Tuning a nanobody against a Claviceps DUF7770 protein

The target, a DUF7770 domain-containing protein from Claviceps, or possibly one domain of it: MDQNWEKSKFTRNDLYSQVDYIHVCARKNETNIGYNNSPPVNSWFVFLEISALHSVRLLMSQGGGSNDLRGRLEISTKDYAFTHNAIHQLSFRATGGPIVKDIVDMIKAKGLQKYNFTPDWEGCRFWVYMLICHLKREGFIESGSVGTAGLAIPYYYIYPSGRRVLRKAKEDTFRSPATSLLTNSE

The starting nanobody: QVQLVESGGGLVQAGGSLRLSCAASGFSLRVWRMEWYRQAPGKEREGVASMEDDGHGTRYADSVKGRFTISRDNAKNTVYLQMNSLKPEDTAVYYCNVNVRLPNGELLNYWGQGTQVTVSA

Structure prediction before any mutation:
Amino acid sequence: MDQNWEKSKFTRNDLYSQVDYIHVCARKNETNIGYNNSPPVNSWFVFLEISALHSVRLLMSQGGGSNDLRGRLEISTKDYAFTHNAIHQLSFRATGGPIVKDIVDMIKAKGLQKYNFTPDWEGCRFWVYMLICHLKREGFIESGSVGTAGLAIPYYYIYPSGRRVLRKAKEDTFRSPATSLLTNSE
Amino acid sequence: QVQLVESGGGLVQAGGSLRLSCAASGFSLRVWRMEWYRQAPGKEREGVASMEDDGHGTRYADSVKGRFTISRDNAKNTVYLQMNSLKPEDTAVYYCNVNVRLPNGELLNYWGQGTQVTVSA
């Protein structure tokens, strides 16, 4: 079994559904407490909206919960467009007519499922940003998405107000070299 | 000062009808999507019906198709949920949800306080 994926809640027929919107959501952290005495972060989710009451969620999460920094990419079918538990949300139109399979195939081809978190417990914010960058490069998401996501992810959004404080993200690593969008200044 | 005020809930016998209303005020931007959600005790909140600002993107949860109708009155800035052929399983608090997409891509989401619907056998 591929250790990089969690698919138990995914309906495979959704692979062939067209994606209309791509939502990027920061989950509220009701305690405002970081894991293991680290500063707090919001978990970030990506929703591939098929229709207003139907989506596929992508969540990069740390497995195990121990010293294991290995990420596990959850793909799941939802009967809503995006989470109700967000403290901050971004919504972008999908472009180029992608179906869910096109995005899953891109993730596999670029090795984006092969992800390690930093030991600083910073969450999946860097993974989400890199996913948006790759989606833009493939023509699957509107062009303003990278800029808007880049302005949003360096913050922690305080529950319940949504006021934000700077929470800089360190770059995590991929276990196979994913194409770095910044390594070639071409 | 965004305000969402739901009304029209109450107690009704199975097979009956109710019409929920959600009056929206204080929006300076065009509303993108208006939705109804419900939450039964001990259960997760679930989507019931959704309508986009042009009226053409209407969607319903499978459990309510053919029985519930979402509609909008732009002159009153109000969204409705007509609920017919009610069943005890429809018992829940019903919430209005309004979504605004900003030009920069940010999604603003507003919830009403909820209105109780109770369907007796």
């Amino acid at each position: 079994m591929d250790q990089n994926w969690e698919k138990s809640k995914f309906t495979r027929n959704d692979l062939y559904s067209q994606v209309d919107y791509i939502h990027v959501c920061a989950r509220k952290n009701e305690t405002n407490i970081g894991y293991n005495n680290s500063p707090p972060v919001n978990s970030w989710f990506v929703f591939l909206e098929i229709s207003a009451l139907h989506s596929v969620r992508l969540l990069m999460s740390q497995g195990g919960g121990s010293n294991d920094l290995r990420g596990r990419l959850e793909i799941s079918t939802k009967d809503y467009a995006f989470t109700h538990n967000a403290i901050h949300q971004l919504s972008f139109r999908a472009t180029g007519g992608p179906i869910v399979k096109d995005i899953v195939d891109m993730i596999k081809a670029k090795g984006l499922q092969k992800y390690n978190f930093t030991p600083d417990w910073e969450g999946c914010r860097f993974w989400v940003y890199m996913l948006i960058c790759h989606l833009k490069r493939e023509g699957f998401i509107e062009s303003g998405s990278v800029g808007t996501a880049g302005l949003a992810i360096p913050y922690y959004y305080i529950y319940p107000s949504g006021r934000r404080v700077l929470r800089k993200a360190k770059e995590d690593t991929f276990r196979s070299p994913a194409t770095s969008l910044l390594t070639n200044s071409e | 000062q965004v305000q969402l005020v739901e009304s029209g809930g109450g107690l009704v016998q199975a097979g009956g009808s109710l019409r929920l209303s959600c009056a929206a005020s204080g929006f300076s931007l065009r509303v993108w999507r208006m939705e109804w959600y419900r939450q039964a005790p001990g259960k997760e909140r679930e989507g019931v019906a959704s309508m986009e600002d042009d009226g053409h993107g209407t969607r319903y949860a499978d459990s309510v198709k053919g029985r519930f109708t979402i509609s909008r009155d732009n002159a009153k800035n109000t969204v409705y949920l007509q609920m017919n052929s009610l069943k005890p399983e429809d018992t829940a608090v019903y919430y209005c949800n309004v979504n605004v997409r900003l030009p920069n891509g940010e999604l603003l989401n507003y919830w009403g306080q909820g209105t109780q619907v109770t369907v007796s056998a």

Both chains are numbered sequentially, without an antibody numbering scheme. The site spans target strand residues, including Tyr21, Glu49 and His88 to Phe92, loop residues such as Ala52, Phe82, His84 and Glu142, and Thr148 in a helix. The binder's CDR3 runs along the target's Gln89 and Ser91, pairing backbone to backbone. Its Arg33 forms a salt bridge with target Glu49, and its framework residues Tyr37 and Trp111 rest against target His84.

Every structure here, and every verdict on whether a mutation helps, hurts or leaves binding alone, comes from computation rather than measurement.

1. Problem: In the binder's CDR3, Arg101 lies against target Ser91, hydrogen-bonds to its backbone and forms a salt bridge with target Glu142. Binder Glu106 rests on target His88 and Leu90. What does R101N+E106V do? Solution: The variant is far inferior to the starting design by the score, and no reliable complex is predicted. Asparagine is short and neutral, so losing arginine's reach and charge is a plausible cause, but the two mutations cannot be separated here.

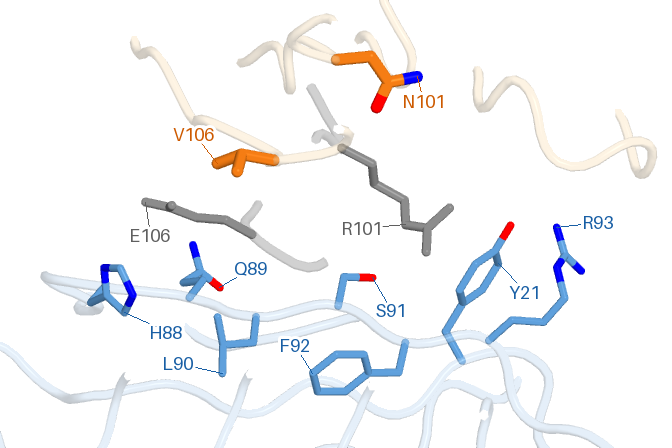
R101N+E106V laid onto the earlier pose near target Tyr21, His88 and Ser91, with old side chains gray, new ones orange and target residues blue. In every panel, a dashed line is a polar contact in that particular model; only those that persist from model to model count as bonds in the text.

2. Problem: Binder Asn97, at the base of CDR3, has no consistent contact with the target. How does N97E fare? Solution: It is superior by the score and becomes the best design so far. Glu97 touches target His84 and hydrogen-bonds to it, and binder Arg45 does the same. Binder Arg101 adds a hydrogen bond to target Ser91, while binder Glu106 loses touch with target Leu90. The longer side chain probably brings a good acceptor within reach of the histidine ring.

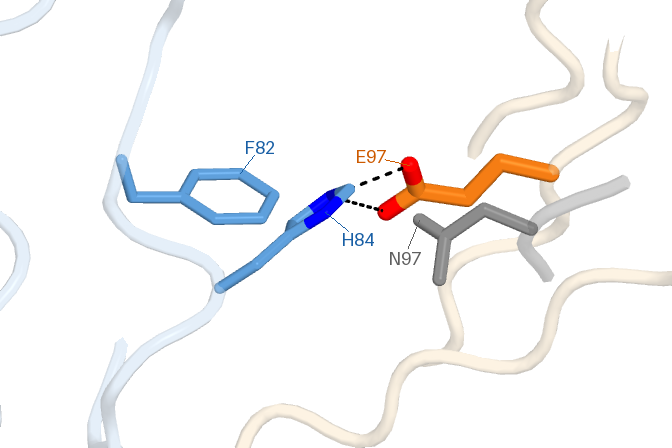
N97E with target Phe82 and His84.

3. Problem: Binder Gly47, in the framework, only grazes target Leu53 and Asp79, while binder Gly105 in CDR3 shares a backbone hydrogen bond with target Ser91. What follows from G47E+G105R? Solution: By the score, this pair is far inferior to the best design so far, and it yields no dependable pose. Glutamate at 47 may crowd the target's loops and repel Asp79, although the arginine could also be responsible.

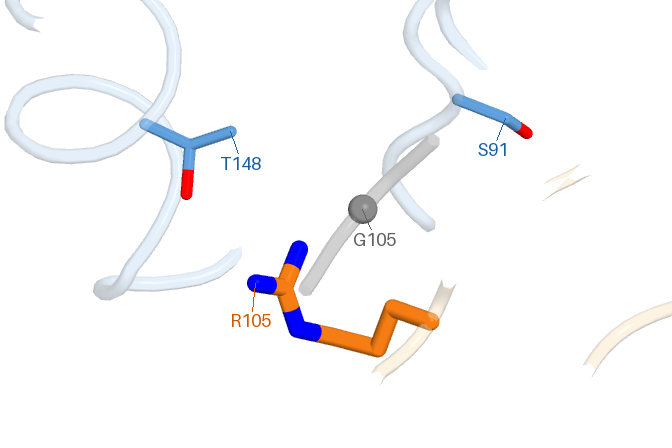
G105R laid onto the earlier pose, with target Ser91 and Thr148.

4. Problem: Binder Val48, in the framework, brushes target Leu53. Binder Leu107 in CDR3 nestles against target Phe82, Gln89 and Ser91 and pairs its backbone with Gln89. Does V48Y+L107Q help or hurt? Solution: The score marks it as far inferior, with no convincing placement on the target. A polar glutamine may suit the face of Phe82 less well than leucine, or the bulky tyrosine may disturb the framework. Neither is tested alone.

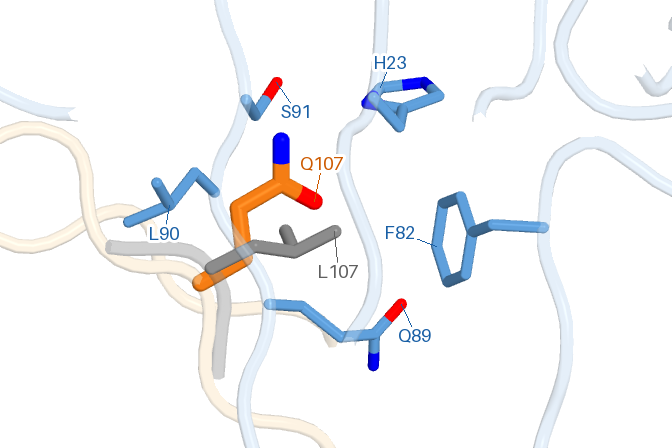
L107Q laid onto the earlier pose, with target His23, Phe82, Gln89 and Ser91.

5. Problem: Binder Arg101 now touches target Tyr21 as well as bonding to Ser91 and Glu142, and binder Glu106 leans on target His88. What happens with R101Q+E106L? Solution: This variant is inferior by the score and is set aside. The nanobody docks differently, with Gln101 hydrogen-bonding to the backbone of target Lys28 and Leu106 lying against target Trp121. The shift suggests that arginine helps specify the original pose, though both mutations may contribute.

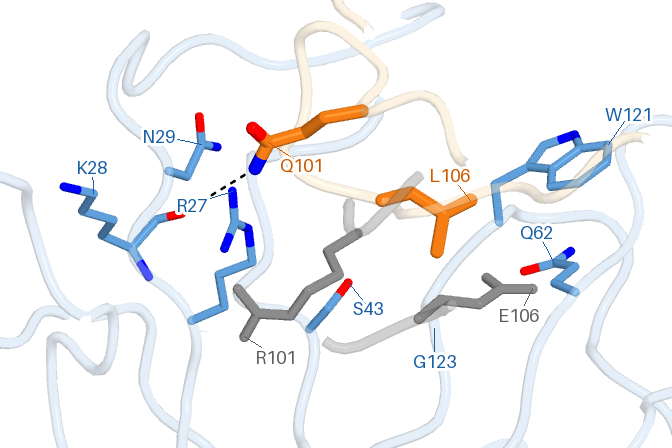
R101Q+E106L with the old binder laid onto the new pose, near target Lys28 and Trp121.

6. Problem: The binder's framework residue Ala49 makes only glancing contact with target Leu53. What is the effect of A49L? Solution: Against the best design so far, it is far inferior by the score. No trustworthy complex emerges, and the faint original contact does not explain why.

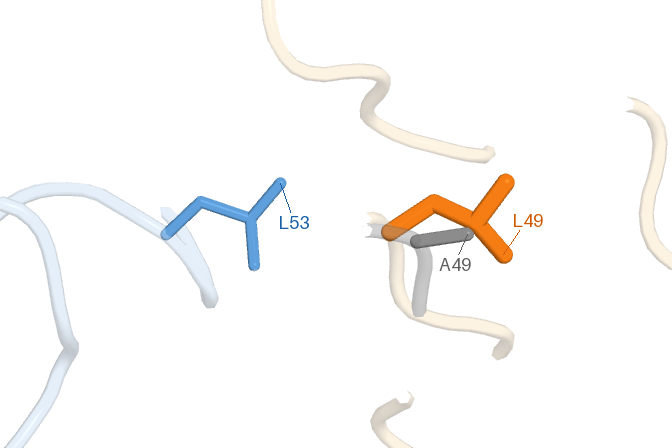
A49L laid onto the earlier pose, with target Leu53.

7. Problem: Binder Arg101 engages target Tyr21, Ser91 and Glu142, and the backbone of binder Gly105 also holds Ser91. How does R101Y+G105L compare? Solution: It proves far inferior by the score, leaving the docking unresolved. Tyrosine can stack and donate a hydrogen bond but cannot form a salt bridge, which may matter here. The leucine's share is unknown.

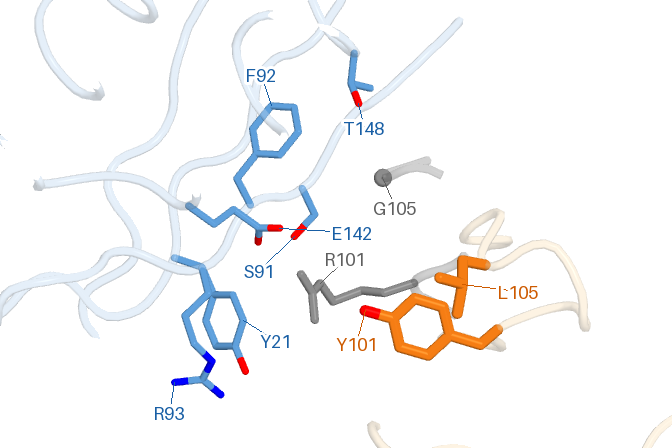
R101Y+G105L laid onto the earlier pose, with target Tyr21, Ser91, Glu142 and Thr148.

8. Problem: Binder Arg101 meets both an aromatic ring, target Tyr21, and the polar Ser91 and Glu142. What does R101F do on its own? Solution: The result is far inferior by the score, with no credible pose. Changing this position alone is therefore enough to undo the predicted complex. Phenylalanine offers a flat surface, but presumably that cannot replace arginine's polar bonds.

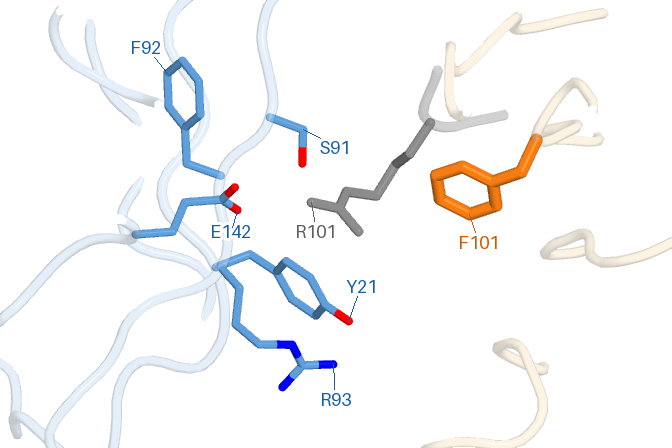
R101F laid onto the earlier pose, with target Tyr21, Ser91 and Glu142.

9. Problem: Binder Arg101 and Gly105 both hydrogen-bond to target Ser91, and the arginine pairs with target Glu142. Where does R101K+G105P land? Solution: It lands far inferior by the score and finds no reliable fit. Lysine keeps the charge but lacks arginine's flat tip with its several donors. Proline has no backbone NH and restricts the loop, which could disrupt pairing with the strand. Either might be enough, so lysine itself remains unjudged.

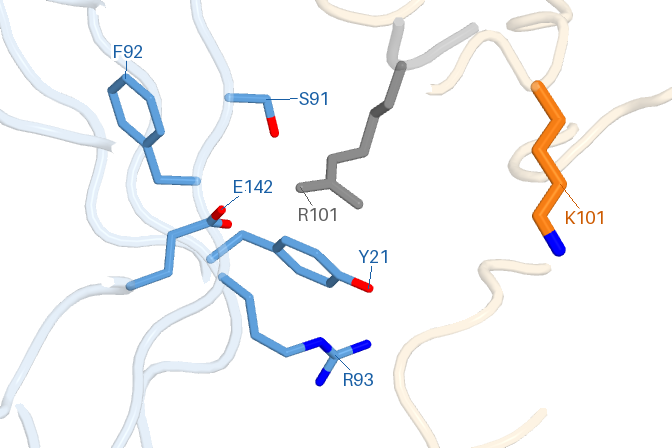
R101K laid onto the earlier pose, with target Tyr21, Ser91 and Glu142.

10. Problem: Binder Asn109, late in CDR3, sits against target Phe82. How is N109F judged? Solution: The score finds it inferior, so asparagine stays. Phe109 contacts target Ala86 instead of Phe82, and binder Arg101 loses one hydrogen bond to target Ser91. The larger ring apparently fails to fit where asparagine sat and may nudge the loop.

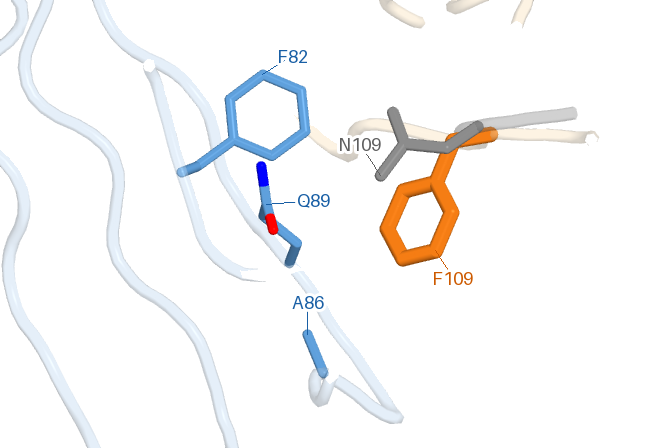
N109F with target Phe82, Ala86 and Gln89.

11. Problem: Binder Arg101 still contacts target Tyr21, Ser91 and Glu142. What does R101Y do with Gly105 left in place? Solution: This variant too is far inferior by the score, and no pose can be trusted. The tyrosine could thus account for variant 7 without the leucine. A hydroxyl on the ring seems no substitute for arginine's charged, flexible side chain.

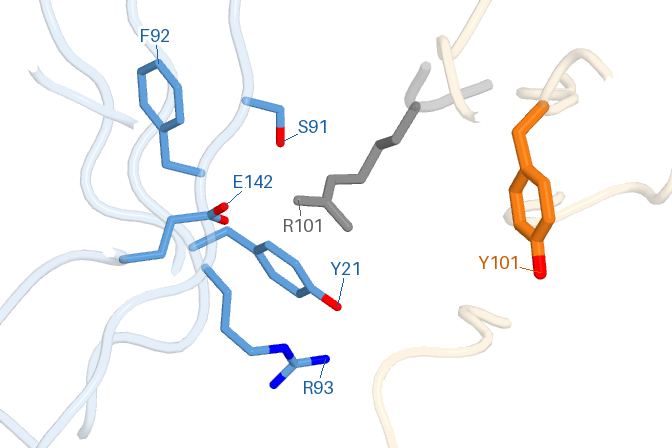
R101Y laid onto the earlier pose, with target Tyr21, Ser91 and Glu142.

12. Problem: Binder Gly105 reaches target Ser91 through its backbone, and binder Glu106 rests on target His88. What comes of G105H+E106L? Solution: The pair is superior by the score and joins N97E in the best design so far. His105 keeps the backbone pairing, adds a hydrogen bond to the backbone of Ser91, and lies against target Phe92, Glu142 and Thr148. Leu106 only skims target His88, Gln89 and Leu90, while binder Leu107 gains contact with target His23. The contacts suggest that histidine usefully covers surface that glycine left bare, but neither mutation can be credited separately.

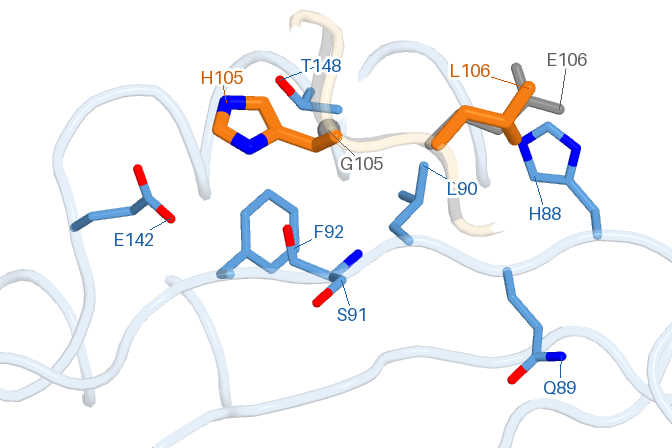
G105H+E106L with target His88 through Phe92, Glu142 and Thr148.

13. Problem: In this design, binder Arg101 contacts target Tyr21, Ser91 and Glu142, and also lies near the like charge of target Arg93. Is R101S a gain or a loss? Solution: By the score it is far inferior, and no believable complex forms. Serine removes the possible repulsion, but is probably too short to reach arginine's partners.

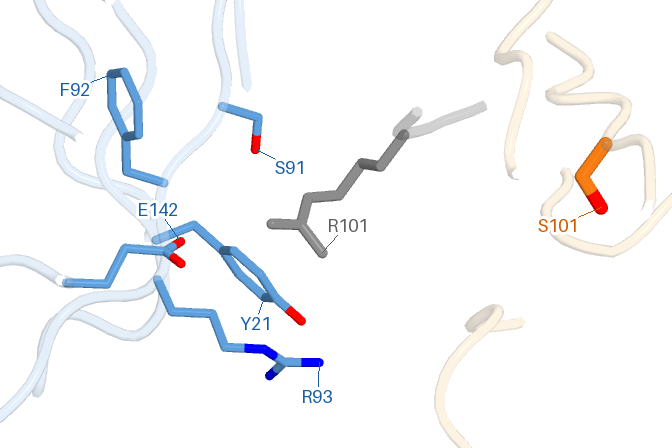
R101S laid onto the earlier pose, with target Tyr21, Ser91, Arg93 and Glu142.

14. Problem: Binder Asp53, in CDR2, has no lasting contact with the target. What does D53P bring? Solution: It comes out superior by the score and is carried forward. Pro53 has no steady contact either. Elsewhere, binder Asn109 gains a hydrogen bond to target Gln89, binder Trp32 leaves target Tyr21, and binder Arg101 is no longer close to target Arg93. The effect looks indirect, perhaps through a stiffer CDR2 or the removal of a negative charge, and the contacts do not settle it.

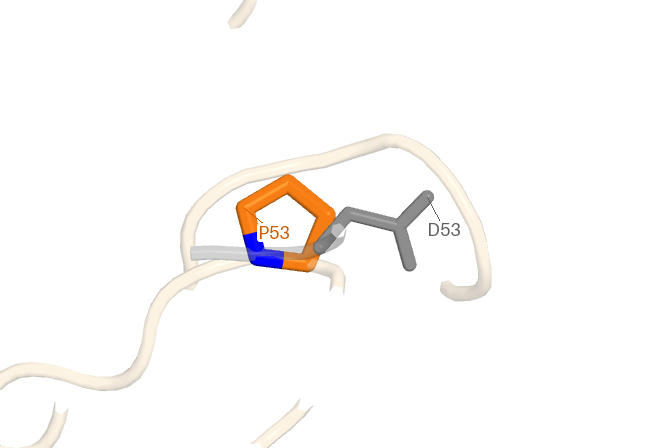
D53P, with no target residue close enough to be drawn.

15. Problem: Binder Gly47 now forms a backbone-to-backbone hydrogen bond with target Asp79. How does G47R perform? Solution: It is far inferior by the score, with no dependable docking, even though arginine could in principle pair with aspartate. Since glutamate here also appears in a far inferior variant, lack of room is a likelier explanation than charge.

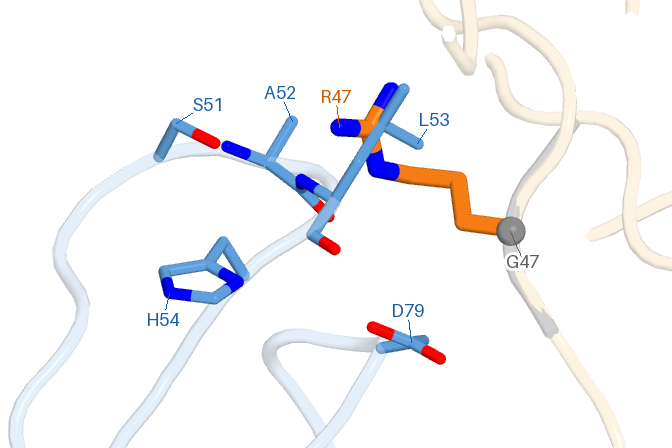
G47R laid onto the earlier pose, with target Ser51 through His54 and Asp79.

16. Problem: Binder Ala49 still just brushes target Leu53. What does A49L do in the present design? Solution: The score is about level, and alanine is retained. Leu49 makes the same marginal contact. The mutation that was so costly in variant 6 is now tolerated, perhaps because the mutations adopted since then make the predicted pose more robust.

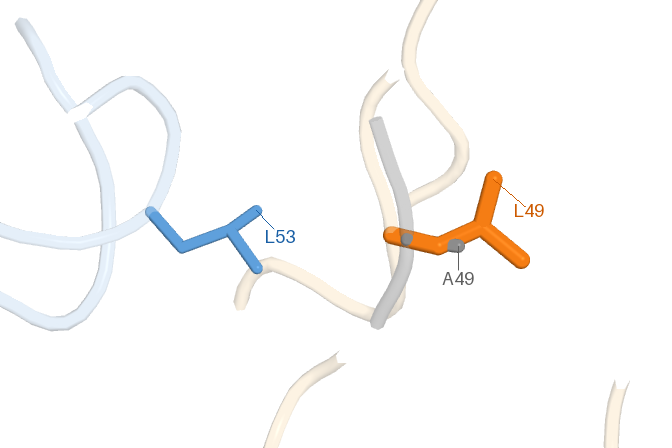
A49L with target Leu53.

The best design overall is variant 14, carrying D53P+N97E+G105H+E106L. It is far superior to the start by the score, and its interface is predicted with confidence.

Its sequence: QVQLVESGGGLVQAGGSLRLSCAASGFSLRVWRMEWYRQAPGKEREGVASMEPDGHGTRYADSVKGRFTISRDNAKNTVYLQMNSLKPEDTAVYYCEVNVRLPNHLLLNYWGQGTQVTVSA

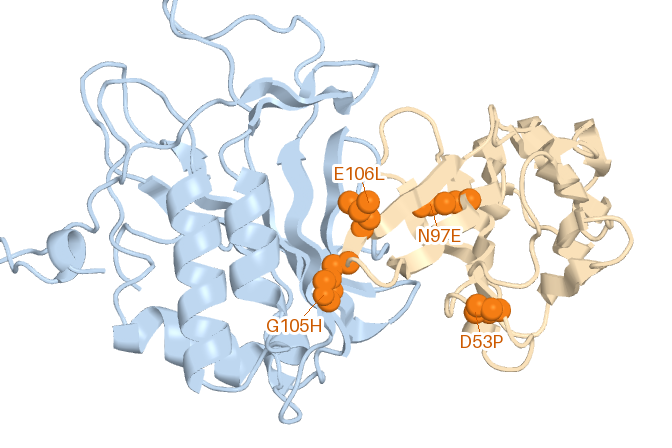
The whole final complex, with the target pale blue, the binder pale orange and side chains that differ from the start as orange spheres.

For this target, the predictions favor a CDR3 that pairs its backbone with target Gln89 and Ser91 through binder positions 107 and 105. They favor arginine at binder 101, which in the final model lies against target Tyr21 and Ser91 and hydrogen-bonds to Tyr21, although its earlier salt bridge to Glu142 is no longer seen. Histidine at binder 105 covers target Phe92 and Thr148, and is supported only together with Leu106. Binder Leu107 supplies a nonpolar surface for target His23 and Phe82, and the small, polar Asn109 bonds to target Thr83 and Gln89.

The framework carries much of the rest. Target His84 is surrounded by binder Tyr37, Arg45 and Trp111, and the predictions prefer glutamate at binder 97 as a hydrogen-bond partner for it. Binder Gly47 lets the backbone meet target Asp79, salt bridges link binder Arg33 to target Glu49 and binder Glu44 to target Lys78, and proline is favored at binder 53, away from the contact surface. The predictions argue against aromatic or short side chains at binder 101, a large one at 47 and phenylalanine at 109, while leucine at 49 is neutral at best.